The target was Agamous-like MADS-box protein AGL1, from Spermatophyta.

Target sequence: MEFPNLDPESSSQKKMGRGKIEIKRIENTTNRQVTFCKRRNGLLKKAYELSVLCDAEVALIVFSSRGRLYEYANNSVRATIERYKKACSDATTPGSVAEANIQFYQQEATKLRRQIRDVQNMNRHILGEALSSLTFKELKNLEGRLEKGICRIRSKKNELLFAEIGFMQKREVELQNDNMYLRAKVSLSA

Starting minibinder: QPYIRLLLKQPGKKRFAFLDIRKKKPRGGELLPNGRYSFNLPSKDGKPAIFEADEDMDADLYEVN

Computed backbone of the complex, before any changes:
């Protein structure tokens, strides 16, 4: 009973060189001198514990030198193998963690390029370009949005113009006051 | 030819993790100086969980704080 020899998805962890981290150990060290059956049962127990600790779907397959197959799964070994085979077929032969990361970033780049294209299309529509792909309802919606935008722009323009008028009015009062002061000053000199 | 193969799929991950102890260069793990294979995964708490095993099916599981 041989499951498919597909390139695995693998996790990569290098031993980090700064200080050994070994904080807690789920120990089964007393089994190192035991028979094959005890070692196998220990391995199955650790696979179970791993599935619980990581909340993960796990399939463990052991093929012994005596030609016996041993297996454990927290769901179904067959179902887990089938999902693995499908994932490998879809991924085309992911060879490493680096290749899996490259595929993820390639998918992300594709999504971002699509988003950029959507924004560029919207900008063209706002400029009155590429309208042939829009339905009447979409054109009416676009028209409404453009009208709102124009109204906001006009409001900002008016705000700036009124601020300019306010500044000129203030300056006029200041100049009038200066003029009165200077006139008074000339009269005293005289 | 004896082998030990572990397939693992975590929630939210797109890919399976795979350990094959028959190979001198296991994928997703590393061969330690003592001859054991080390395989690292995040636990449900987010802390690293380390699964170690050798060709004789001697296995340990521990969690890093």
């Amino acid at each position: 009973m041989e499951f498919p020899n597909l390139d695995p998805e693998s996790s990569s962890q290098k031993k980090m060189g700064r200080g050994k981290i070994e904080i807690k150990r789920i120990e089964n060290t007393t089994n190192r001198q035991v028979t094959f059956c005890k070692r196998r049962n220990g391995l199955l127990k650790k696979a179970y514990e791993l599935s619980v600790l990581c909340d993960a779907e796990v399939a463990l397959i052991v093929f012994s030198s005596r030609g016996r197959l041993y297996e454990y799964a927290n769901n179904s070994v067959r179902a887990t193998i089938e999902r693995y085979k499908k994932a490998c077929s879809d991924a085309t032969t992911p060879g490493s963690v680096a290749e899996a990361n490259i595929q993820f970033y390639q998918q992300e780049a594709t999504k971002l390029r699509r988003q950029i294209r959507d924004v560029q299309n919207m900008n063209r529509h706002i400029l009155g370009e590429a309208l042939s792909s829009l339905t009447f309802k979409e054109l009416k919606n676009l028209e409404g949005r453009l009208e709102k935008g124009i109204c906001r722009i006009r409001s900002k323009k008016n705000e700036l113009l009124f601020a300019e008028i306010g500044f000129m009015q203030k300056r006029e009062v200041e100049l009038q006051n200066d003029n009165m002061y200077l006139r008074a000053k000339v009269s005293l000199s005289a | 030819q004896p082998y030990i193969r572990l397939l693992l799929k975590q929630p939210g991950k797109k890919r399976f993790a795979f350990l094959d102890i028959r190979k001198k260069k296991p994928r997703g793990g590393e061969l330690l100086p003592n001859g054991r294979y080390s395989f690292n995964l995040p636990s449900k708490d987010g802390k690293p969980a380390i699964f170690e095993a050798d060709e004789d099916m001697d296995a340990d599981l521990y969690e890093v704080n």

Every structure and binding effect described here was computed, not measured.

Trial 1 made the binder replacement A59Y, and the predicted complex was looser than the starting one. In strand 6, alanine had rested against target L43 and K46. Tyrosine gave no reliable binding arrangement, perhaps because its ring needed more room than a methyl group. The start remained the incumbent.

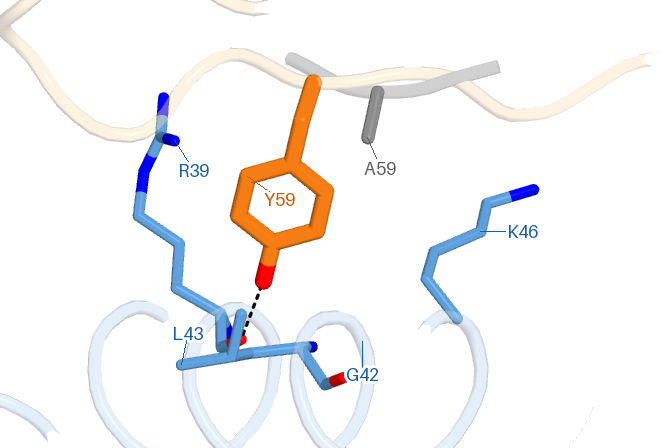
A59Y is shown with the old side chain in gray, the new one in orange, and target R39, G42, L43 and K46 in blue. The close-ups each come from a single predicted structure, whose polar contacts are dashed; the text follows the consensus of the predictions, so the two can differ.

Once R5Y/F16W was made in trial 2, the modelled interaction was greatly strengthened. In strand 1, Y5 kept arginine's backbone hydrogen bond to target I61 and added packing against it. Loop residue W16 retained phenylalanine's contacts with target R83, Y84 and A87 and also reached T80. The binder shifted, its K44 gaining a hydrogen bond to the target V52 backbone and its I4 leaving target V62. Both new side chains plausibly buried more nonpolar surface, though this trial could not separate their contributions. The pair was carried forward.

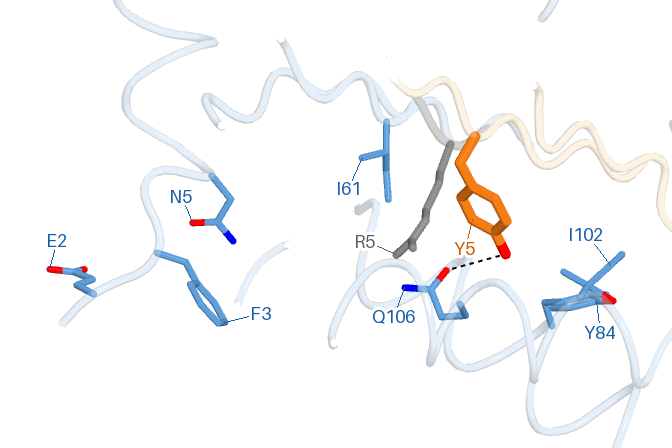
R5Y is shown with target residues including I61, Y84 and I102.

For L7G in trial 3, the computed verdict was strongly unfavorable. The strand 1 leucine had hydrogen bonded backbone to backbone with target A59 while nestling against T80, I81, Y84 and I102. The glycine variant could not be placed with confidence. It probably lost a hydrophobic anchor and made the strand more flexible.

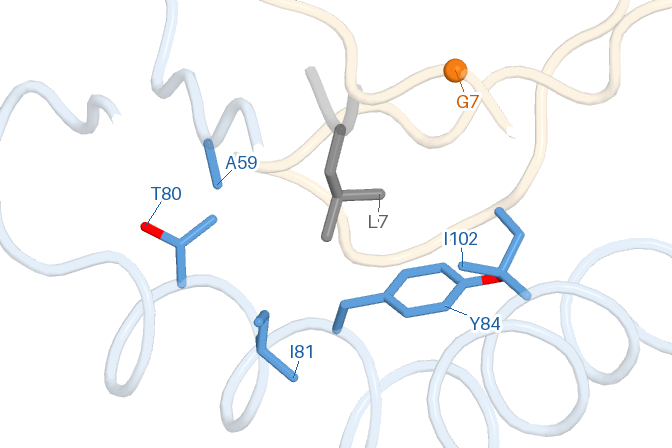
L7G is overlaid on the earlier pose beside target A59, T80, I81, Y84 and I102.

With W16Y in trial 4, the complex was predicted to be looser than the incumbent's. The pose moved, and this loop position still met target R83, Y84 and A87 but lost T80. A new hydrogen bond to the target Y84 backbone apparently did not compensate for giving up tryptophan's broader ring system.

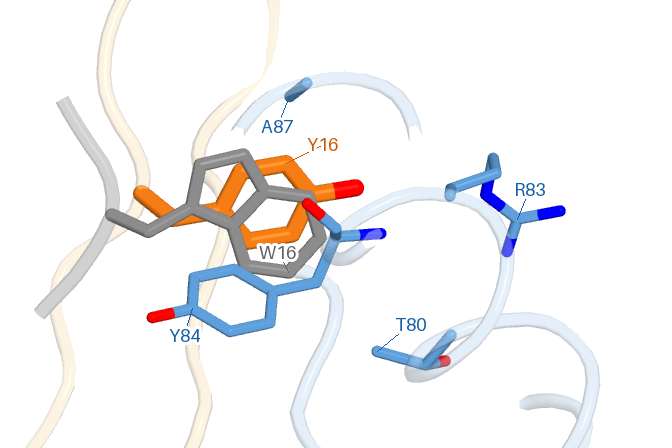
W16Y is shown near target T80, R83, Y84 and A87, with the old binder overlaid on the new pose.

After Y3F in trial 5, modelled binding stayed about level with the incumbent. Either ring in strand 1 lay against target F63, with the backbone hydrogen bond intact, so the hydroxyl seemed dispensable. A shift also brought binder M57 against target V62. The incumbent kept Y3.

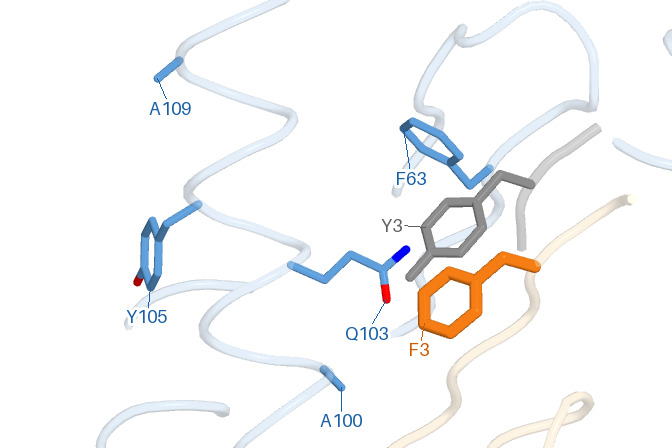
Y3F is shown with target F63, A100, Q103, Y105 and A109.

The predicted verdict on D20S in trial 6 was strongly unfavorable. In strand 2, aspartate had leaned on target Y105, whereas serine found no stable partner in the repositioned binder. The longer side chain or its charge may have mattered, but the lost contact hardly explained so large a drop.

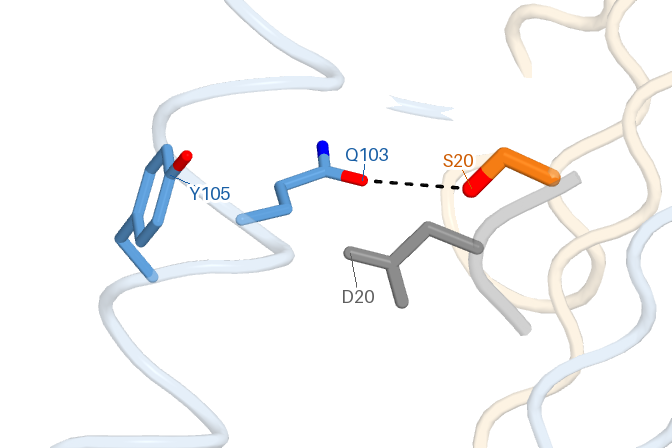
D20S is shown with target Q103 and Y105.

Trial 7 combined L7R/L61D, and the predicted complex was far looser than the incumbent's. Binder L7 had occupied the patch around target I81 and Y84, while L61 in strand 6 had covered target E49, L50 and L53. No dependable pose emerged. Burying charges was probably costly, and aspartate may also have repelled target E49, but neither replacement could be blamed individually.

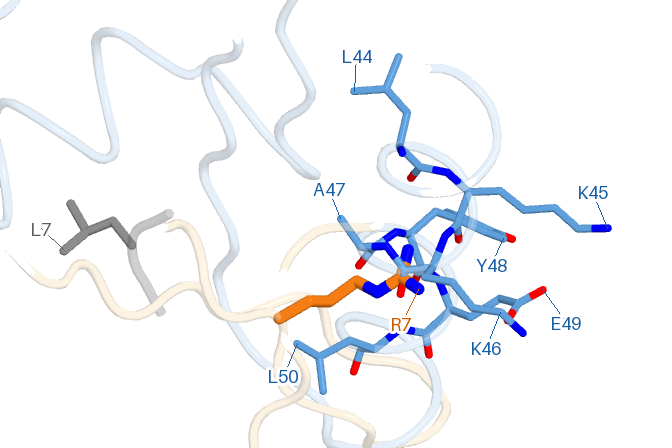
L7R is overlaid on the earlier pose, with target residues L44 through L50 drawn.

Once P11N was made in trial 8, the computed interaction was weakened. The loop proline had sat against target D55. Asparagine kept that contact and added hydrogen bonds to D55 as the binder moved. The contacts alone did not explain the loss, although proline's rigidity may have helped shape the loop.

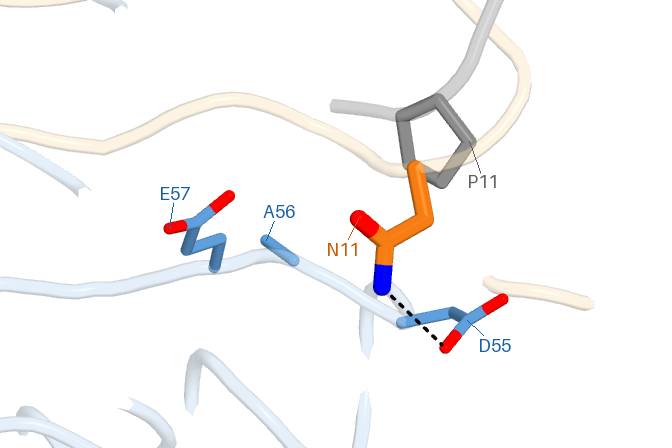
P11N is shown near target D55, A56 and E57, with the old binder overlaid on the new pose.

For A53I in trial 9, the predicted verdict was favorable. Alanine in strand 5 had only grazed target L43, whereas isoleucine packed against it. The pose adjusted, and binder I4 and A59 both let go of that leucine. The larger, branched side chain presumably covered it more effectively. A53I joined R5Y/F16W in the incumbent.

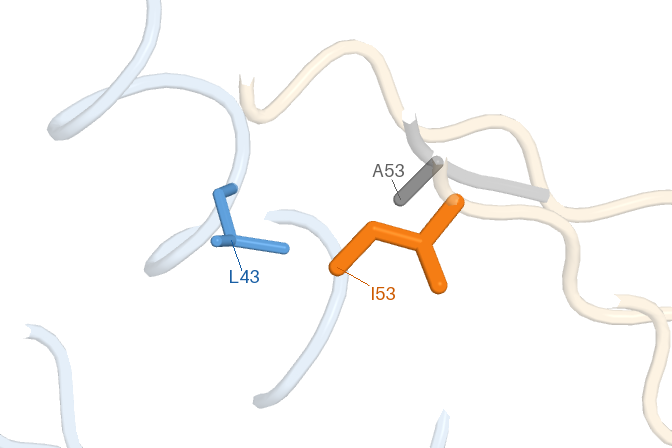
A53I is shown with target L43.

With L8I in trial 10, the modelled complex was about as tight as the incumbent's. Leucine in strand 1 had touched target L50 and V58, and isoleucine kept only L50. The position seemed to tolerate either hydrophobic shape, and L8 stayed.

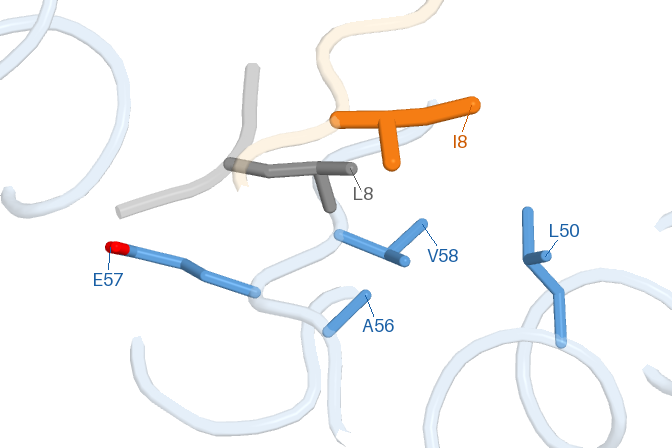
L8I is shown with target L50, A56, E57 and V58.

After Y5W in trial 11, the predicted interaction was essentially unchanged. Tryptophan preserved strand 1's backbone hydrogen bond and packing with target I61 and extended to I81. Tyrosine apparently already supplied most of what a ring could offer there, and it was retained.

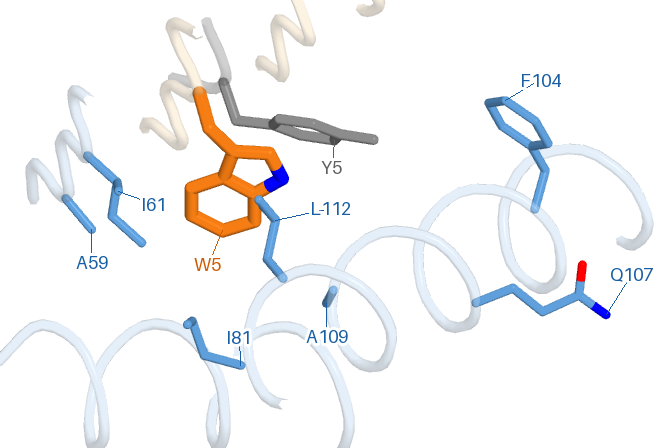
Y5W is shown with target residues including A59, I61 and I81.

The computed verdict on L7T in trial 12 was unfavorable. Threonine held the backbone hydrogen bond to target A59 and the contact with Y84, but lost T80 and I81. Neighboring binder L8 also came off target L50. Threonine generally suits strands, so this result, together with L7G, suggested a need for leucine's nonpolar reach.

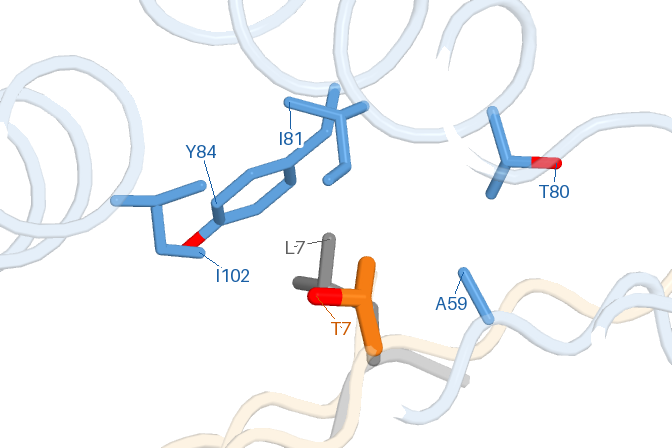
L7T is shown with target A59, T80, I81, Y84 and I102.

Trial 13 introduced Y3Q, and the predicted complex was tighter than the incumbent's. Glutamine kept the backbone hydrogen bond and packing with target F63 but dropped tyrosine's contact with Q107. Elsewhere, binder Q10 settled against target A56. A slimmer polar residue may have let strand 1 seat better, though the contacts did not establish this. Y3Q was carried forward.

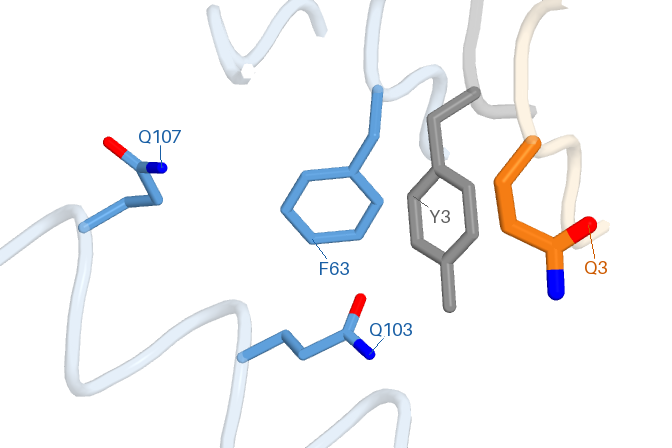
Y3Q is shown with target F63, Q103 and Q107.

Once Q3S was made in trial 14, modelled binding was preserved at about the incumbent's level. Serine made the same backbone hydrogen bond and packing contact with target F63, suggesting that this position needed little side-chain bulk. Q3 remained.

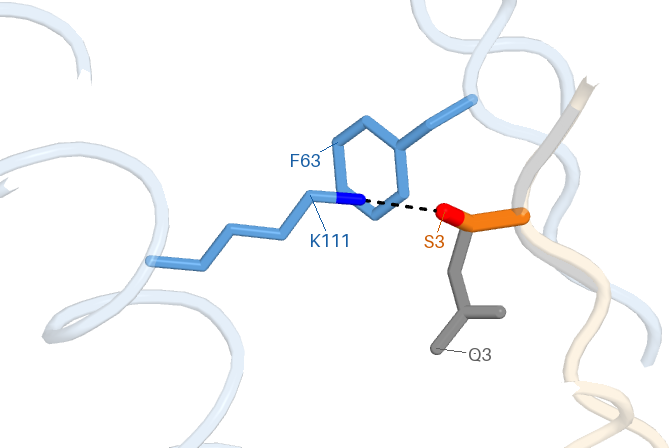
Q3S is shown near target F63 and K111, with the old binder overlaid on the new pose.

For P42Y in trial 15, the predicted verdict was neutral. Both residues in strand 4 merely brushed target C54, so the ring probably had little to engage. As the pose moved, binder L61 gained target K46, while binder L8 and Q10 lost target V58 and A56, respectively. P42 was kept.

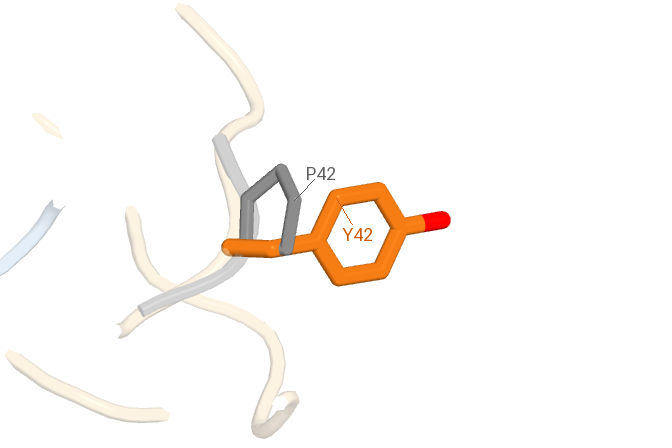
P42Y is shown with the old binder overlaid on the new pose and no target residue near enough to draw.

The best design overall carried Y3Q/R5Y/F16W/A53I and was predicted to bind far better than the start, with a confidently modelled interface.

Final sequence: QPQIYLLLKQPGKKRWAFLDIRKKKPRGGELLPNGRYSFNLPSKDGKPAIFEIDEDMDADLYEVN

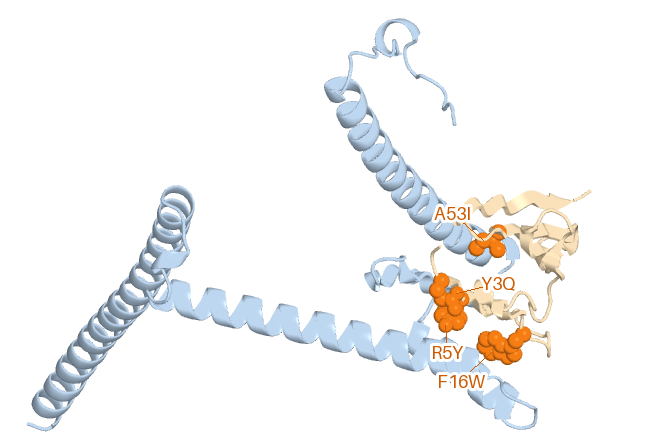
The final complex is shown with the target in pale blue, the binder in pale orange, and side chains that differ from the start as orange spheres.

The predictions favored a binder strand paired with the target's, with the backbones of binder positions 3, 5, 7 and 9 bonded to target F63, I61, A59 and E57. Along it, they preferred glutamine or serine at 3, tyrosine or tryptophan at 5, leucine at 7, and leucine or isoleucine at 8. Binder W16 joined L7 against the target helix around T80 and Y84. Hydrophobic binder residues F51, I53, M57 and L61 lined the target helix from F36 to L53.

The models also favored keeping binder P11 and D20, the latter hydrogen bonded to target S96 in the final complex. They argued against shrinking binder L7 or W16, putting a bulky ring at 59, or introducing charges at 7 and 61 together. Extra hydrogen bonds did not by themselves improve predicted binding, while its gains mostly accompanied better coverage of the target's nonpolar surface.